Q: The target is a bacterial SinR family protein: MNTFLISYDLSNPGQRYGDLSKKIKSYTKWAKLMESCWCICTDDSAKVVRDNLESVIDANDSIFVGKLSGEAAWYGITKNVTDWLHKNL

The starting design is a 92-residue minibinder: MKEKLRKIIKELLEISEEVAGKRADELSPEENERISDLIDEIYIAIYIRGGKKAKEMIEKVIALFQILSGANKDETFKSVAEELLELLEEDQ

Predicted complex (target, then binder):
């Protein structure tokens, strides 16, 4: 499995957040890092992940899906997410 | 808005008592789905309502997701739901 960073900008979260959240949480492993930033683990490609998430957002929304290479750094995220990241990066 | 948000947080508190003592990976599929849906509803309600405490409440919502995913093992759904209620009542 590979780990992907997902980041988005929803122009109307009240309408789209629930569907997007459900799609992200449908992956085998996931964690929320920040308000609009998650990680997932999957065997799918970044393109397949992007297509899956894109299906539930609007044309004015933005989404980025990037495969993590095992090196990352962060600040201001709780210690428990740090442990998850070390385990799954 | 405040009454709707209070109700949803209280629903999370109720199920948090029912699952007390379980790790996130010990939740039944039904328990997992219900908690997952409630966290989403709380986030959306905070977003729609706004207020001076909204940023602090969103930080608690992030902690709820982290508990659900197994990333946060230091807090419980109950303890965080109680903090959310306190923040909501302070935001009058």
């Amino acid at each position: 499995m590979n780990t992907f960073l997902i980041s988005y900008d929803l122009s109307n979260p009240g309408q789209r957040y629930g569907d997007l959240s459900k799609k992200i949480k449908s992956y085998t492993k996931w964690a929320k890092l920040m308000e609009s930033c998650w990680c997932i683990c999957t065997d799918d490609s970044a393109k397949v992940v992007r297509d899956n998430l894109e299906s539930v957002i609007d044309a004015n929304d933005s989404i980025f899906v990037g495969k993590l290479s095992g090196e990352a750094a962060w600040y201001g995220i709780t210690k428990n997410v740090t442990d998850w990241l070390h385990k799954n990066l | 808005m405040k009454e709707k948000l209070r109700k949803i947080i209280k629903e999370l508190l109720e199920i948090s008592e029912e699952v007390a003592g379980k790790r996130a990976d010990e939740l039944s599929p039904e328990e997992n789905e219900r908690i997952s849906d409630l966290i989403d509803e709380i986030y959306i309600a905070i977003y729609i309502r706004g207020g001076k405490k909204a940023k602090e409440m969103i930080e608690k919502v992030i902690a709820l997701f982290q508990i659900l995913s197994g990333a946060n093992k230091d807090e419980t759904f109950k303890s965080v739901a109680e903090e959310l209620l306190e923040l909501l009542e302070e935001d009058q």

How does it sit on the target?

A: All structures and outcomes here are computed predictions, plausible but untested by experiment. On the binder's second helix, Asp37 and Asp40 pair with the target's Lys22 and Lys25, while Tyr43, Ile44 and Tyr47 cover the patch around target Pro13 and Tyr17. The third helix lies across target Trp30, Lys32 and Met34, and the following loop reaches target Asn80 and Trp84.

Q: What does A71G do in that loop?

A: It is predicted to impair binding severely. Binder Ala71 rests against target Trp84, and with glycine no reliable pose emerges. Losing the methyl group probably removes that packing and loosens the loop.

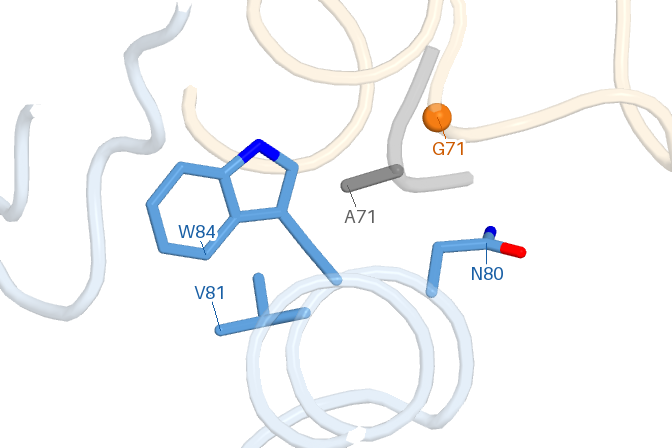
A71G, with the old side chain in gray, the new residue in orange and target Asn80, Val81 and Trp84 in blue. The close-ups each come from a single predicted structure, whose polar contacts are dashed; the text goes by what most predictions agree on, which may be fewer bonds.

Q: And N72D, next door?

A: Predicted affinity is lower. Binder Asn72 touches and hydrogen-bonds to target Asn80. Aspartate keeps the shape but adds charge and cannot donate a side-chain hydrogen bond, which may be why its placement is uncertain.

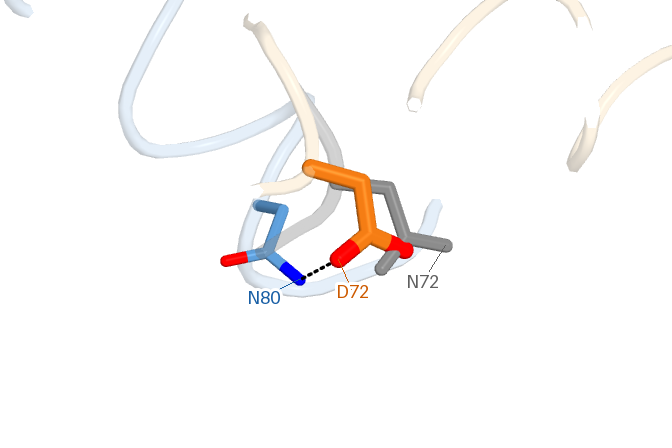
N72D beside target Asn80.

Q: What about L68V, on the third helix?

A: It underperforms badly in silico. Binder Leu68 leans on target Trp30, whereas the variant finds no convincing fit. Valine probably falls short of the ring, and its branching suits helices less well.

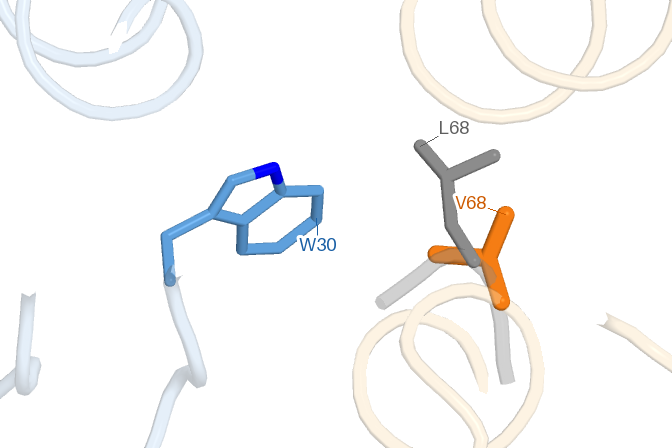
L68V beside target Trp30.

Q: How does D74L fare?

A: It is predicted to be tolerated, with no clear gain, so the starting sequence remains the working design. Binder Asp74 only grazes target Asn80, and leucine makes no lasting contact. Elsewhere, the second helix gains contacts and the third loses some, perhaps cancelling out.

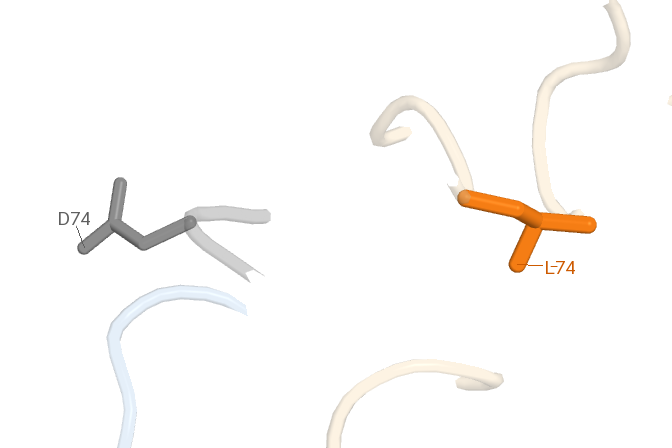
D74L, with the old binder laid onto the new pose and no target residue near enough to draw.

Q: What happens with D40S, on the second helix?

A: Predicted affinity is much lower. Binder Asp40 hydrogen-bonds to target Ser21 and forms a salt bridge with target Lys25. Short, neutral serine presumably cannot do both jobs, and the complex becomes poorly defined.

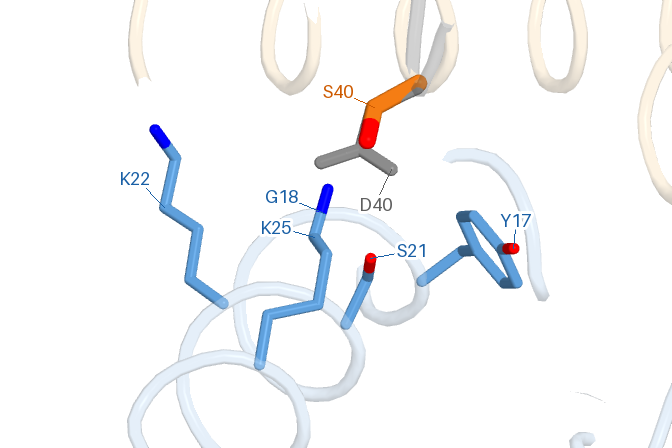
D40S laid onto the earlier pose, near target Tyr17, Ser21 and Lys25.

Q: And N72Q?

A: This substitution is expected to reduce affinity. Glutamine keeps the amide that meets target Asn80 but may carry it too far out. Without a dependable pose, that remains an inference.

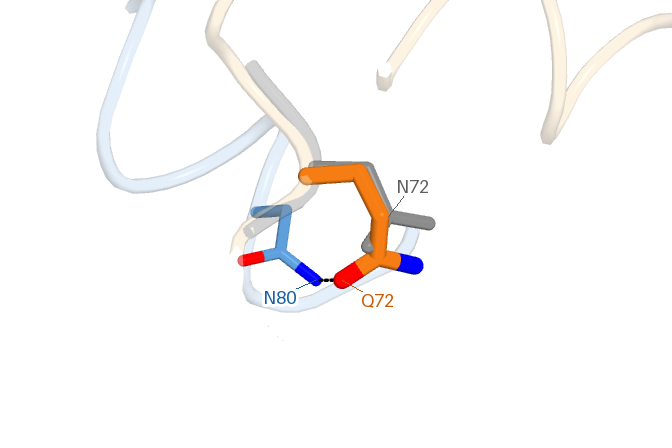
N72Q beside target Asn80.

Q: What does the charge reversal K73D do?

A: It underperforms in silico, leaving the binding arrangement unclear. Binder Lys73 only brushes target Asn80, so the contacts do not explain the loss.

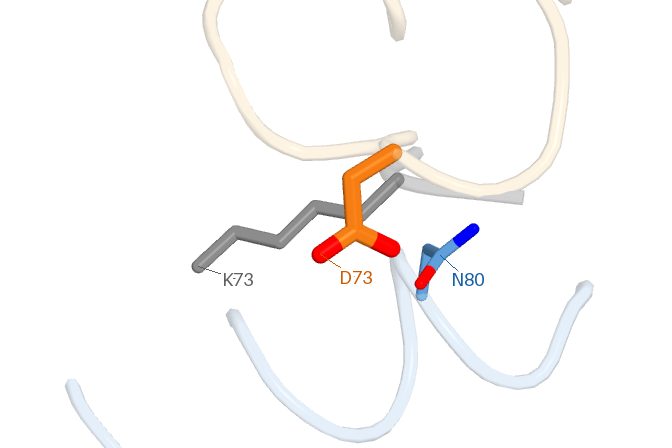
K73D near target Asn80.

Q: How about A71S?

A: It is predicted to be damaging, though less so than glycine. Serine's polar hydroxyl probably suits target Trp84 less well than alanine's methyl does, but the variant cannot be placed reliably.

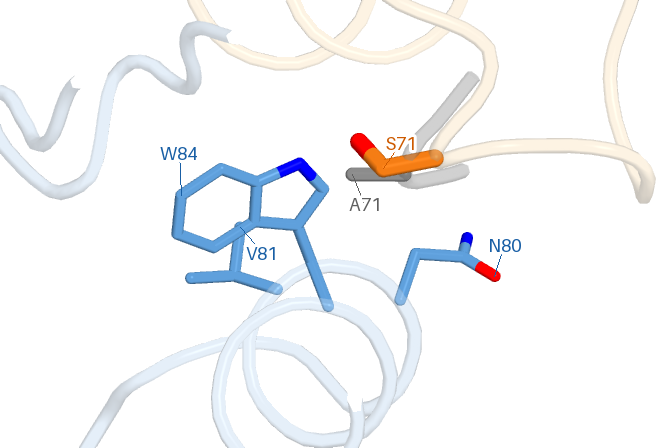
A71S near target Asn80, Val81 and Trp84.

Q: What comes of D40E?

A: It is expected to reduce affinity sharply, and no trustworthy pose results. The charge survives, which suggests that engaging target Ser21 and Lys25 together also depends on aspartate's length.

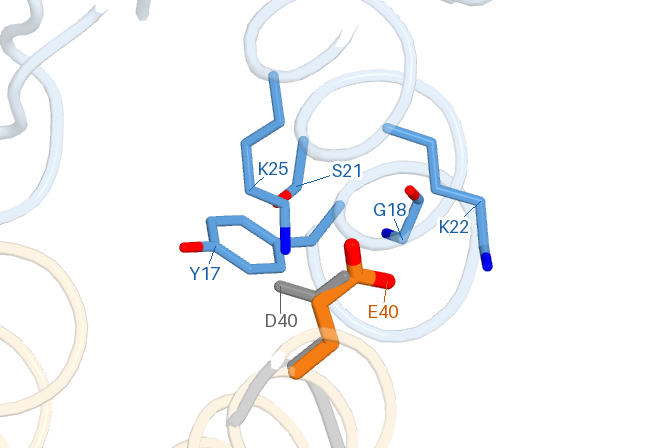
D40E laid onto the earlier pose, near target Ser21, Lys22 and Lys25.

Q: And D40Q?

A: Predicted affinity is again far lower, with the docking unresolved. Glutamine is both longer and uncharged, so it cannot keep the salt bridge to target Lys25. The working design is still the starting one.

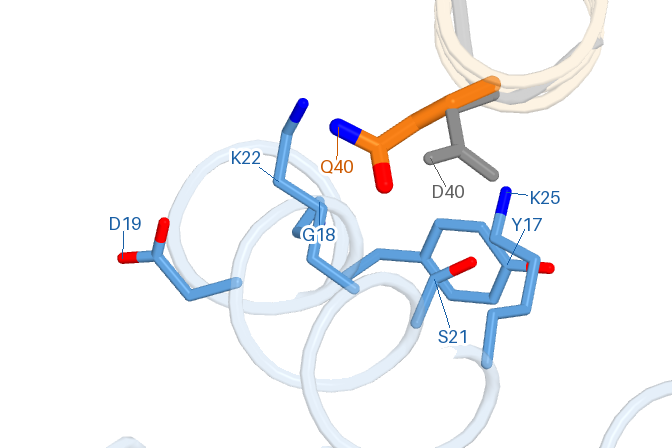
D40Q laid onto the earlier pose, near target Tyr17, Ser21 and Lys25.

Q: What does Y47W do?

A: It is predicted to improve binding and enters the working design. Tryptophan lies against target Pro13 as tyrosine does, and binder Ile44 gains contact with target Gly14. Proline stacks well on aromatic rings, so the broader indole may seat this end of the helix more snugly.

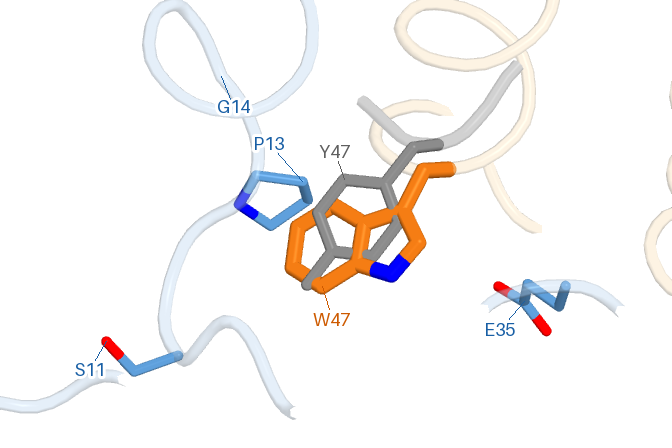
Y47W among target Ser11, Pro13, Gly14 and Glu35.

Q: From there, what about W47M?

A: It underperforms in silico, so tryptophan stays. Methionine gives up the packing on target Pro13 and only skims target Glu35, while binder Ile44 loses target Gly14. A flexible chain seems a poor replacement for a flat ring here.

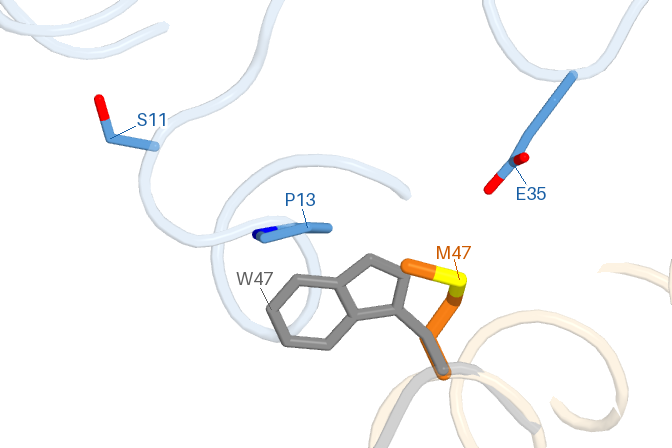
W47M among target Ser11, Pro13 and Glu35.

Q: How does N72Q fare with binder Trp47 in place?

A: It is predicted to be very damaging. In this working design, binder Asn72 rests against target Asn80, and glutamine again leaves the pose in doubt. Losses in both backgrounds suggest that the shorter amide fits better.

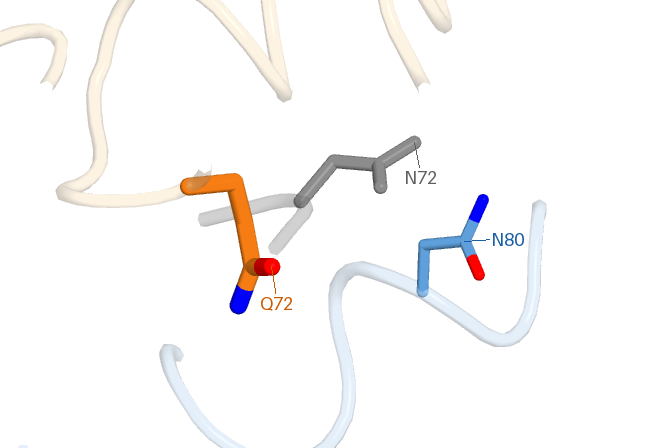
N72Q laid onto the earlier pose, beside target Asn80.

Q: And A71I?

A: Predicted affinity is far lower, and no credible complex forms. Isoleucine is probably too bulky for alanine's spot against target Trp84. Together with glycine and serine, it points to a need for a small, nonpolar side chain.

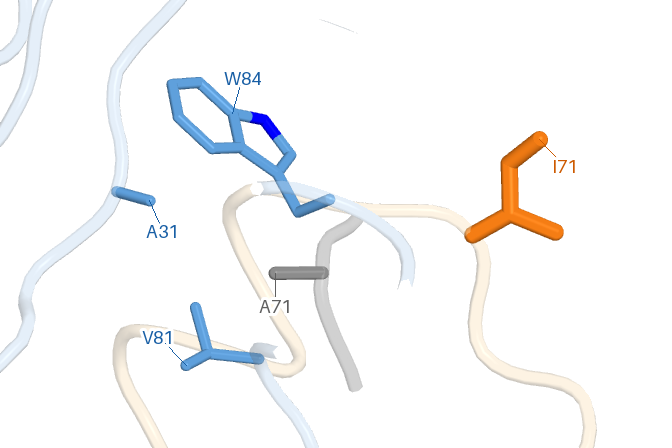
A71I laid onto the earlier pose, near target Ala31, Val81 and Trp84.

Q: The next step is Y43H. What follows?

A: It is expected to reduce affinity greatly. Binder Tyr43 nestles against target Tyr17 and Glu35 and hydrogen-bonds to the latter. The smaller histidine may be unable to span both, though its own position is uncertain.

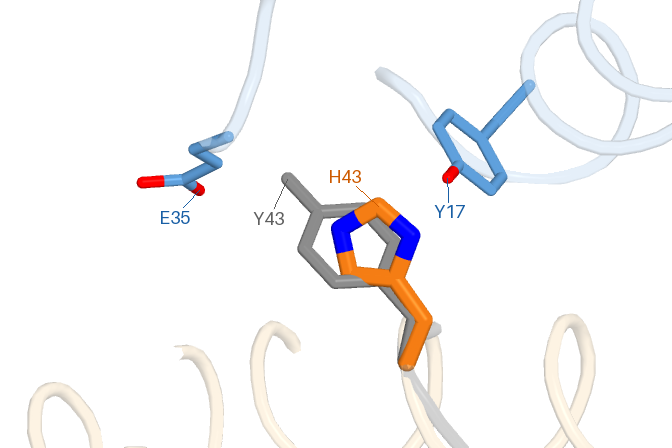
Y43H laid onto the earlier pose, near target Tyr17 and Glu35.

Q: What about F65E?

A: It outperforms the working design by a wide margin in silico and is carried forward. Binder Phe65 sits among target Lys25, Trp30, Lys32 and Trp38. Glutamate keeps the contact with Lys32 and forms a salt bridge with Lys25, giving up both tryptophans. Binder Ser36 also loses a backbone hydrogen bond to target Lys25. Between these lysines, complementary charge appears to be worth more than aromatic packing.

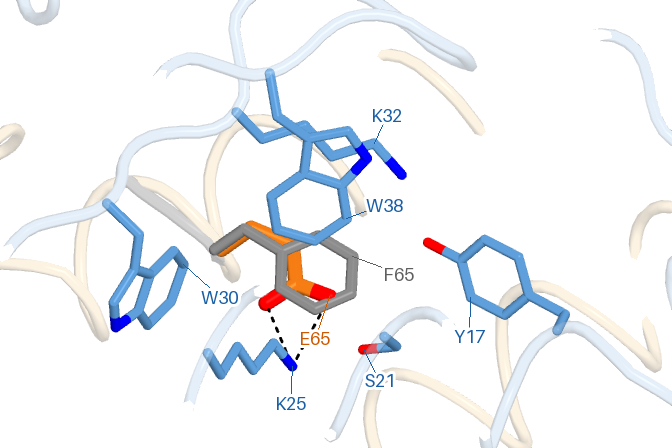
F65E among target Lys25, Trp30, Lys32 and Trp38.

Q: And Q66N, beside it?

A: This is predicted to be advantageous and joins the working design. Binder Gln66 hydrogen-bonds to target Thr78 and the backbone of target Lys32. Asparagine drops the Thr78 bond but keeps the backbone one and packs against target Lys32 and Val81. Binder Ser69 also gains a hydrogen bond to the backbone of target Trp30, so the shorter side chain may let the helix settle closer.

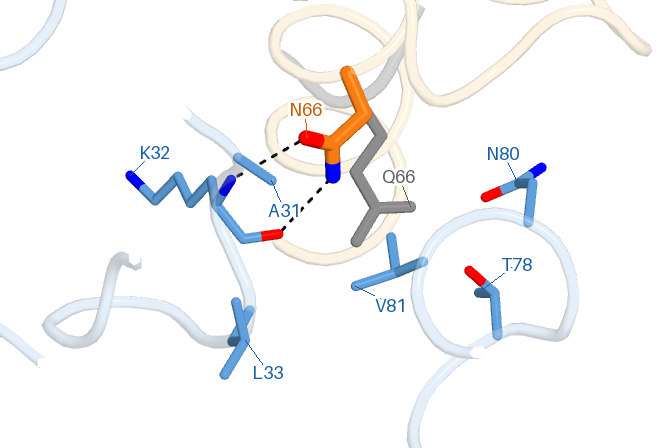
Q66N among target Lys32, Thr78 and Val81.

Q: What does D40Y do?

A: It is predicted to impair binding and is not kept. Tyrosine retains contact with target Tyr17 and reaches target Gly18, but forfeits aspartate's bonds to target Ser21 and Lys25. Binder Ile44 gains target Pro13, yet binder Ser69 loses its bond to target Trp30, and binder Lys73 approaches the similarly charged target Lys87. The added packing apparently cannot cover these polar costs.

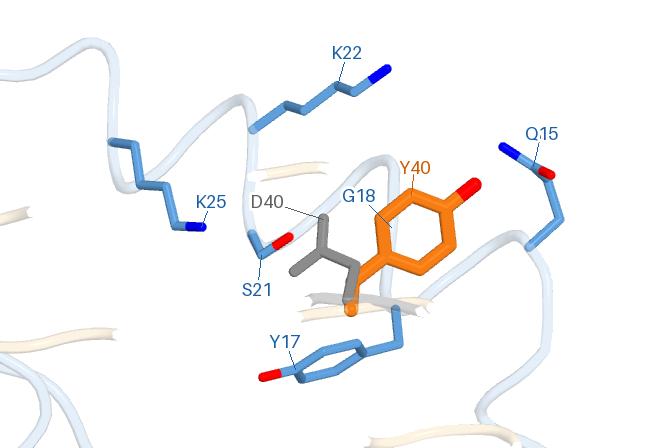
D40Y among target Tyr17, Gly18, Ser21 and Lys25.

Q: Which design comes out best overall?

A: The one carrying Y47W+F65E+Q66N, with a confidently modelled interface and far higher predicted affinity than the start: MKEKLRKIIKELLEISEEVAGKRADELSPEENERISDLIDEIYIAIWIRGGKKAKEMIEKVIALENILSGANKDETFKSVAEELLELLEEDQ

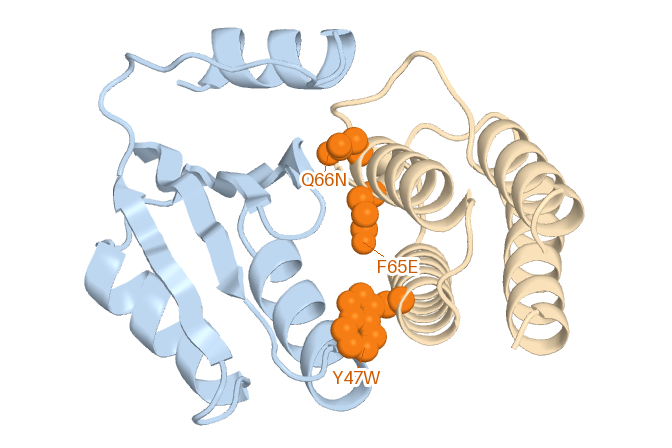
The final complex, with the target in pale blue, the binder in pale orange and the side chains of Y47W+F65E+Q66N as orange spheres.

Q: What does this target want from a binder?

A: The predictions favor acidic side chains facing its lysines: binder Asp37 for target Lys22, and binder Asp40 and Glu65 for target Lys25. Length seems to matter too, since aspartate beats every replacement tried at binder position 40.

They also favor large aromatic rings on the second helix, with binder Tyr43 against target Tyr17 and Glu35, and binder Trp47 on target Pro13. The target's Trp30 and Trp84 are best met by nonpolar groups of matching size, binder Leu68 and Ala71. Short amides suit binder positions 66 and 72, facing the target's Lys32 backbone and Asn80.

On the binder, they argue against shrinking positions 43, 47 or 68, making position 71 smaller, bulkier or polar, lengthening position 72, and placing aspartate at 72 or 73. Negative charge appears to help where a target lysine is positioned to receive it.